Designing a nanobody against holo-[acyl-carrier-protein] synthase

Our target is holo-[acyl-carrier-protein] synthase, with this sequence: MIQGIGVDIIKIERIKKAIERSGKGFIDRVFTIGEQNYCLSMKNKFQHFAVRFAAKEAVLKTFGLGWNSISWKSIEVVNDENGSPMVILHGKIKTVSPGKMFISLSHFEEYAIAFVILEKS

Here is the starting nanobody, numbered sequentially rather than by an antibody scheme: QVKLQQSGGGLVQPGGSLRLSCAASESVRNIYEMGWYRQAPGNQRELVATITSGGDTFYADSVKGRFTISRDNAKNTVYLQMNNLEPGDTAVYYCNLLAIVRRNDIIDYWGQGTQVTVSS

Predicted complex (target, then binder):
């Protein structure tokens, strides 16, 4: 049974500017080492950072939660061996998530979008 | 079917230190995350610390600054260094592995547990 749906769209330039202004401070606060390694290995690194930022927002929307009690790094986008994205939860949010998550990521021109479904097991 | 070998528990005085180890069998593939949970009598099992294959660490608030998690990827082994131990740290500590088999297919492996007792 679907318990929640979350979608988020973001301008890639917003994330690019945040990274350029704050550098390692912003990156280390928002993205896991695993996410950073993946994004930095890609030609379009800012696109990959942006879509992961959108994914974290989309995940929170499935719970009806805000960011006031949740670390950005607690929501991680990981690619399987076929390159397909999946969500791994860490820390406190891991214990309150009652279901399985499915994620789809896309981009077009200056925008990145993430779509998340929370399904009850 | 022993997939995880735990070691390092025991009895220690308050303020003391212990180091837990957990080694995964070579048959366990695609390990993404390793860590420890603990359970005291009458309580639910709680997360203590985890570490990802990329090196990201996550700690419960009650152990931050006192416990350090690390892993040796070559040996598929995770370590928990526990310093400044308190009576409240008394529990059975369980090693946990998360393996990613394929898209959205995750397997959790659990150790059998090791007792840590902190008493004067």

All the structures and binding changes we discuss are computed predictions, not measurements.

The starting nanobody is our template, the design to beat, and we begin with D56G in its CDR2. D56 rests against the target's T32 and I33, hydrogen bonds to the backbone of I33 and G34, and sits near the like-charged E76. The substitution is predicted to be strongly deleterious, and no reliable binding pose emerges. Glycine removes the possible repulsion, but the packing and hydrogen bonds it gives up probably matter more.

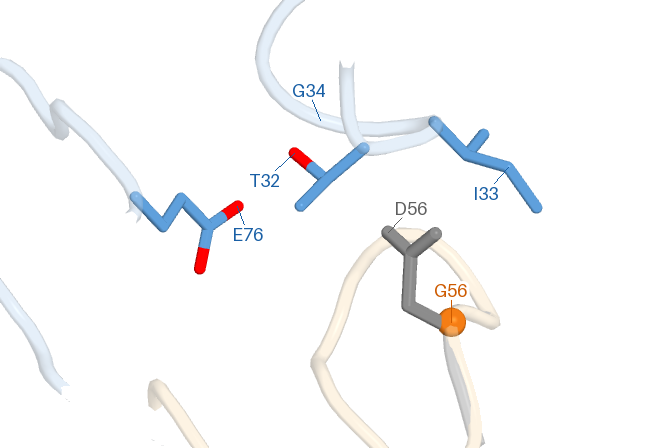
D56G laid onto the template's pose, with the old side chain in gray, the new residue in orange, and target residues T32, I33, G34 and E76 in blue. Here and below, any dashes link polar atoms that lie close in one sampled model; the text follows the consensus of the predictions, so the two can differ.

Over in CDR3, we try N104G. The asparagine lies against the target's F102, and its backbone hydrogen bonds to K100. Computed binding goes up, and this design becomes the template. G104 gives up those contacts and makes a backbone hydrogen bond to the target's D80, so glycine's flexibility may let the loop settle differently.

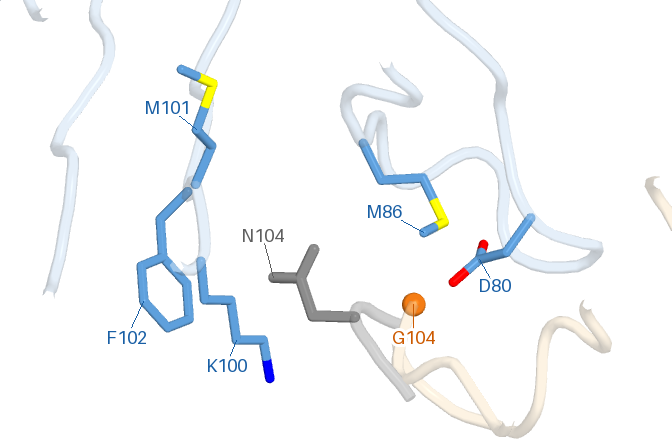
N104G with target residues D80, M86, K100, M101 and F102.

D56S returns to the aspartate that meets the target's T32, I33 and G34. Computed binding goes down sharply, with no convincing placement of the nanobody. Serine can hydrogen bond, but it is shorter and uncharged, and likely cannot stand in for a carboxylate against that backbone.

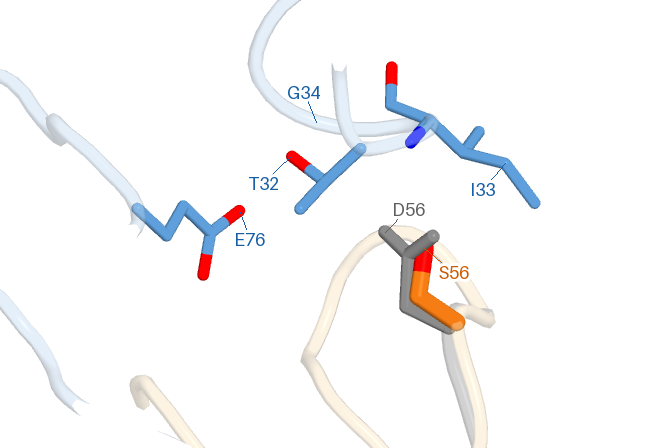
D56S laid onto the template's pose, with target residues T32, I33, G34 and E76.

With D56L, the same aspartate, packed against T32 and I33, gives way to a hydrophobic residue of similar shape. This is computed to be highly unfavorable, and the pose is again uncertain. Leucine's side chain cannot hydrogen bond, which suggests that filling the space is not enough here.

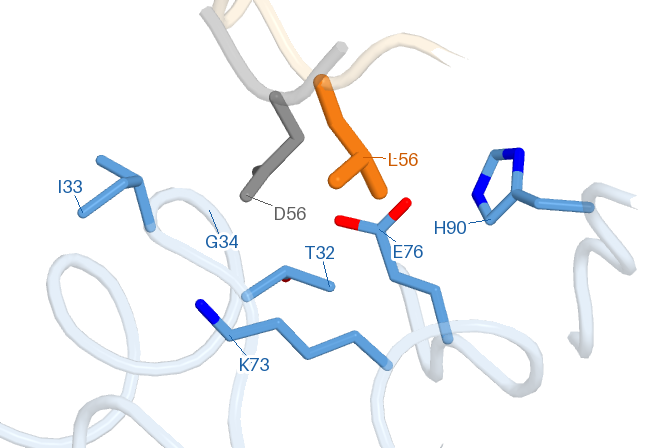
D56L with target residues T32, I33, G34, K73, E76 and H90.

Now consider L98N in CDR3, where the leucine only grazes the target's K94. The substitution is predicted to be beneficial, and we carry it forward. N98 hydrogen bonds to K94, as does the nanobody's framework residue Y37, and D56 gains a salt bridge to the target's K73. The nanobody's Y32 leaves E76 and V78 while settling against I88. An amide probably suits the lysine's charged tip better than leucine does, though the wider adjustment may also contribute.

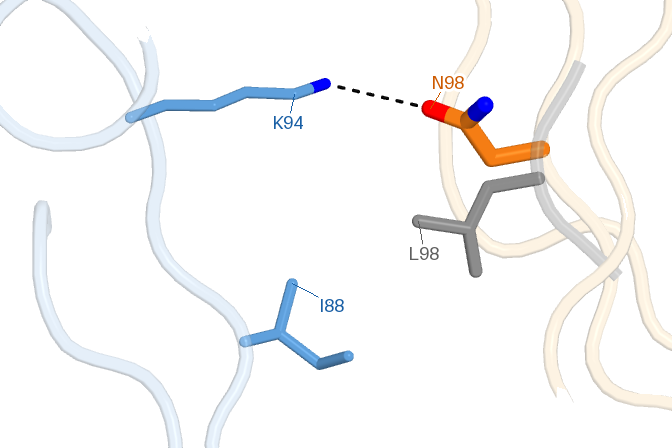
L98N with target residues I88 and K94.

F58Y adds a hydroxyl to a CDR2 ring that lies across the target's K73, S74, H90 and G91. Computed binding goes down. The tyrosine keeps H90 and hydrogen bonds to the backbone of K73, but loses the other packing. The nanobody's Y32 returns to E76 and V78, while the Y37 bond to K94 and the D56 salt bridge disappear. Accommodating the hydroxyl seems to cost more than its hydrogen bond repays.

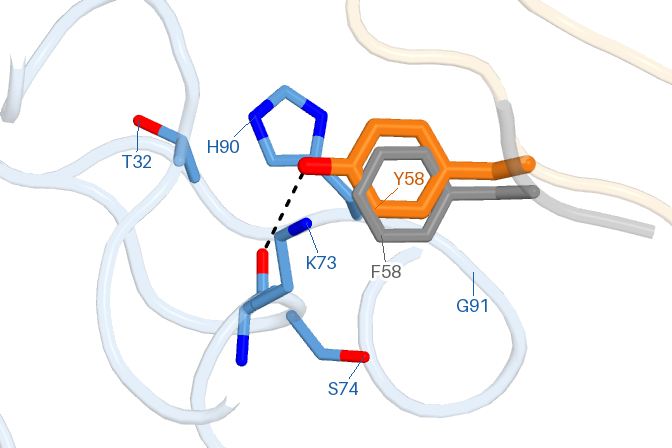
F58Y with target residues T32, K73, S74, H90 and G91.

What about F58P, which takes the aromatic ring away from K73, S74, H90 and G91? It is predicted to be severely deleterious, leaving no trustworthy pose. Proline probably cannot span this patch, and it may also distort the nanobody's backbone.

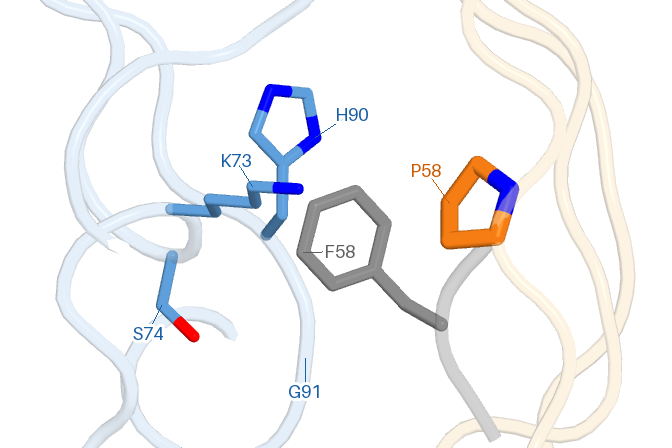
F58P with target residues K73, S74, H90 and G91.

F58I offers the same patch a branched aliphatic side chain in place of phenylalanine. Computed binding falls steeply, and the complex cannot be placed with confidence. Hydrophobicity alone appears insufficient, perhaps because isoleucine lacks the ring's reach and flat face.

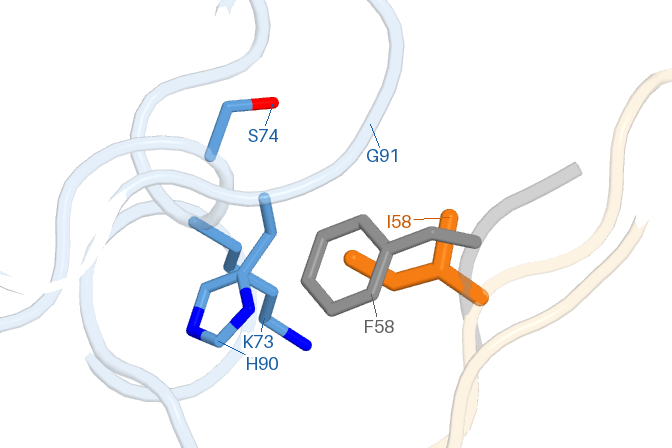
F58I with target residues K73, S74, H90 and G91.

Nearby in CDR2, T52S removes a methyl group from a threonine that leans on the target's H90. The substitution is predicted to be neutral, so the template keeps threonine. Serine hardly reaches H90 and the nanobody's F58 loses contact with S74, but its E33 now packs against the histidine. Those small changes may cancel out.

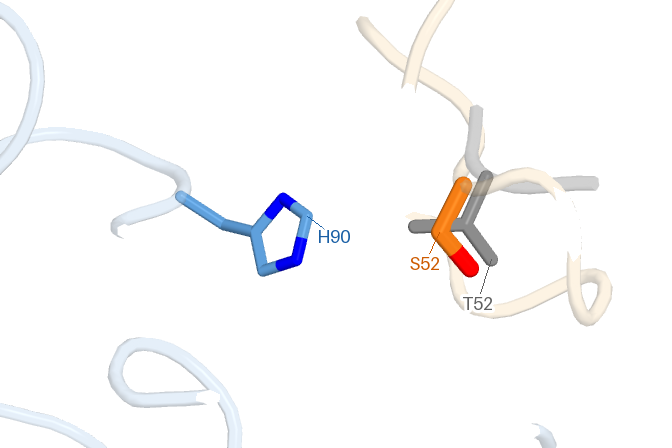
T52S with target residue H90.

G55N puts a side chain on a CDR2 glycine that just brushes the target's I33. This is computed to be unfavorable. The asparagine makes no more contact than glycine did. Its neighbor D56 gains a hydrogen bond to the G34 backbone but trades its K73 salt bridge for proximity to E76, and F58 slips off S74 and G91. R103 picks up S84, yet the likely net effect is a less well seated CDR2.

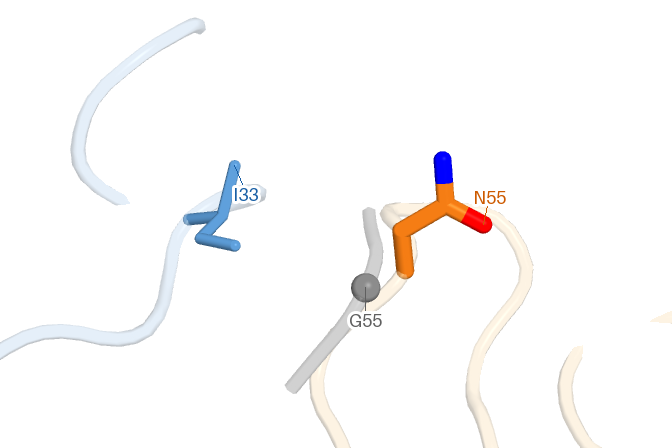
G55N with target residue I33.

Back in CDR3, I106V shortens an isoleucine that packs against the target's M86. Computed binding goes up, giving us a new template. Valine makes only a glancing contact with M86, while the nanobody's E33 gains packing against H90. A smaller residue may let the surfaces fit together better, although the local contacts do not explain the gain.

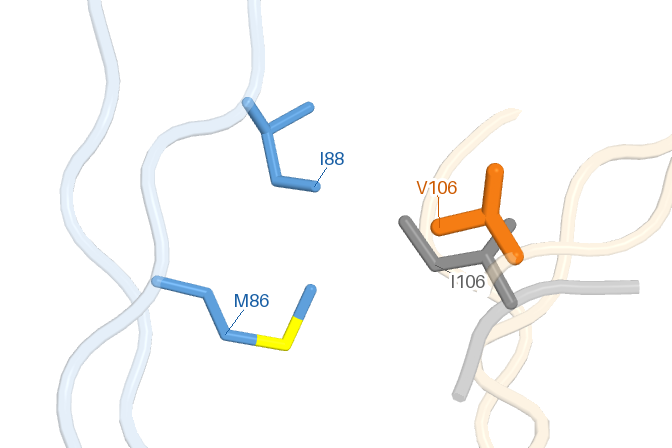
I106V with target residues M86 and I88.

G104N restores the original asparagine, replacing a glycine whose backbone, in the current template, hydrogen bonds to the target's K100. The substitution is predicted to be beneficial, and we keep it. N104 packs against F102, and the neighboring R103 gains hydrogen bonds to the backbone of the target's P85 and I103. So each direction of this swap has been favored in turn. L98N and I106V arrived in between, and may have changed which arrangement of the loop fits best.

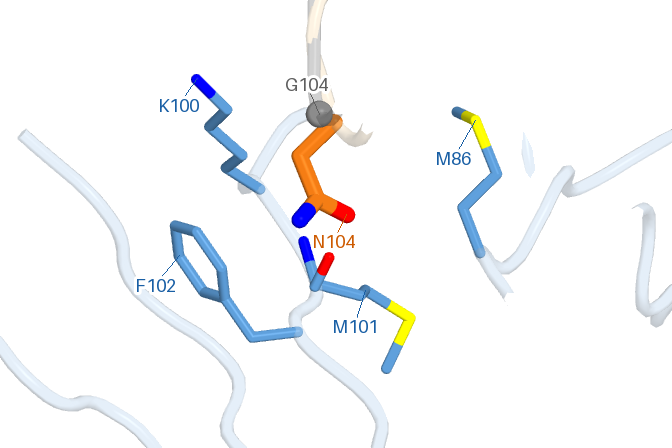
G104N with target residues M86, K100, M101 and F102.

I100V trims another CDR3 isoleucine that rests on the target's M86. Here computed binding goes down. Valine still packs against the methionine, but R103 loses its hydrogen bond to the P85 backbone. The extra carbon at position 100 may help hold the loop where that bond can form.

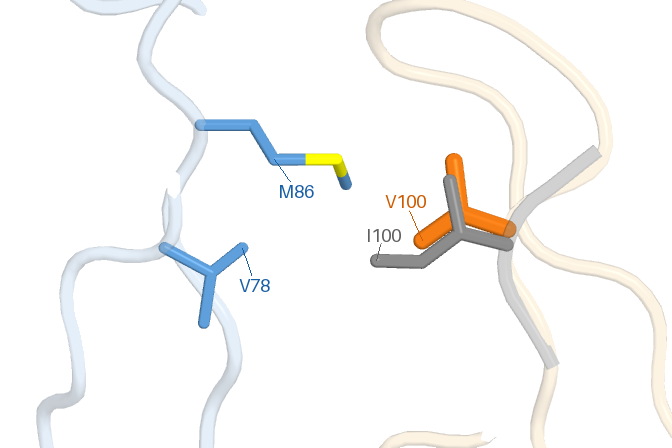
I100V with target residues V78 and M86.

F58Q brings a flexible, polar side chain to the place where phenylalanine covers K73, S74, H90 and G91. It is computed to be very unfavorable, with no dependable pose. As with proline and isoleucine, the missing aromatic surface is the likely cause.

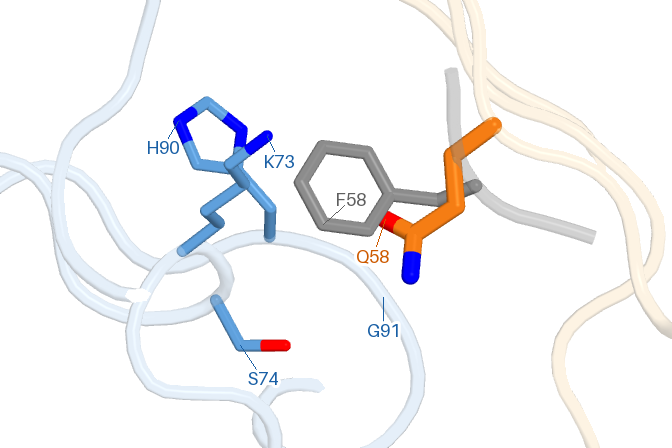
F58Q with target residues K73, S74, H90 and G91.

In CDR1, E33N replaces a glutamate that forms a salt bridge with the target's K94 and both packs against and hydrogen bonds to H90. The substitution is predicted to be strongly deleterious. Asparagine keeps the hydrogen bond but loses the packing and the salt bridge. The nanobody's Y32 moves back toward E76 and V78, T52 leaves H90, and R103 loses its bonds to P85 and I103. Glutamate's charge and length probably help position the whole interface, though this design cannot separate the two.

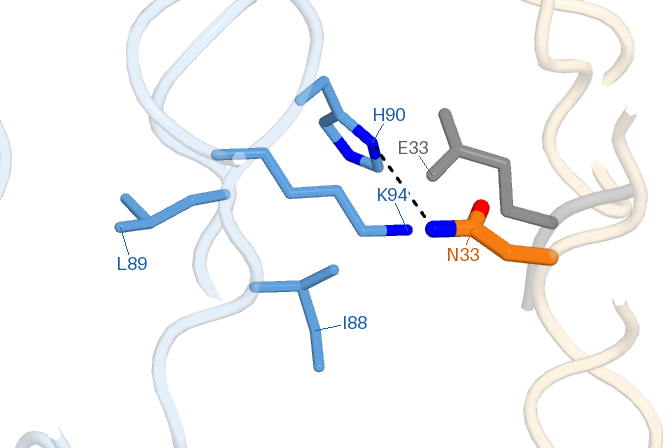
E33N with target residues I88, L89, H90 and K94.

The best design overall is therefore L98N+I106V, with position 104 back at its original asparagine. Its computed binding is far better than that of the starting nanobody, and its interface is predicted with confidence. Here is its sequence: QVKLQQSGGGLVQPGGSLRLSCAASESVRNIYEMGWYRQAPGNQRELVATITSGGDTFYADSVKGRFTISRDNAKNTVYLQMNNLEPGDTAVYYCNLNAIVRRNDVIDYWGQGTQVTVSS

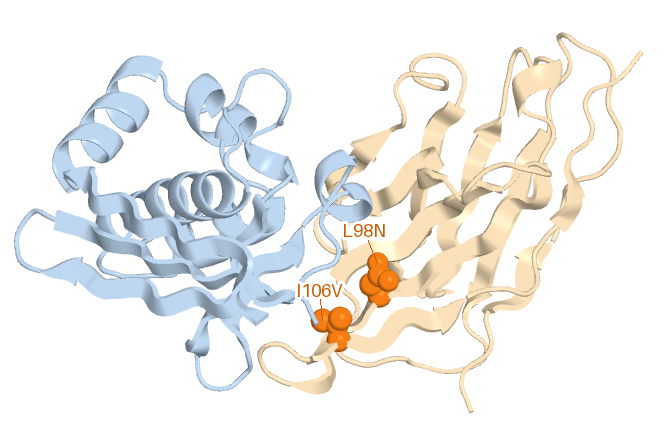
The whole final complex, with the target in pale blue, the nanobody in pale orange, and the side chains that differ from the start as orange spheres.

So what does this target want from a binder? The predictions favor three anchors. One is aspartate at 56, hydrogen bonding to the backbone of the target's I33 and pairing with K73. Another is phenylalanine at 58, covering K73, S74, H90 and G91. The third is glutamate at 33, engaging H90 and K94. That lysine also appears to welcome polar partners, with the nanobody's N98 and Y37 both bonding to it.

Along the target's strands, the predictions favor isoleucine at 100 against M86, but the smaller valine at 106. In that setting, asparagine at 104 lies against F102 while R103 bonds to the target's backbone. Y32 against I88, L47 against G91 and T95, and D61 paired with K92 round out the modelled interface, though none of these nanobody positions was varied. Position 52 accepts threonine or serine.

The changes to avoid, on these predictions, are removing the carboxylate at 33 or 56, losing or hydroxylating the ring at 58, replacing G55 with asparagine, and shortening I100. And because the preference at 104 depends on the rest of the design, that position is worth revisiting whenever CDR3 changes.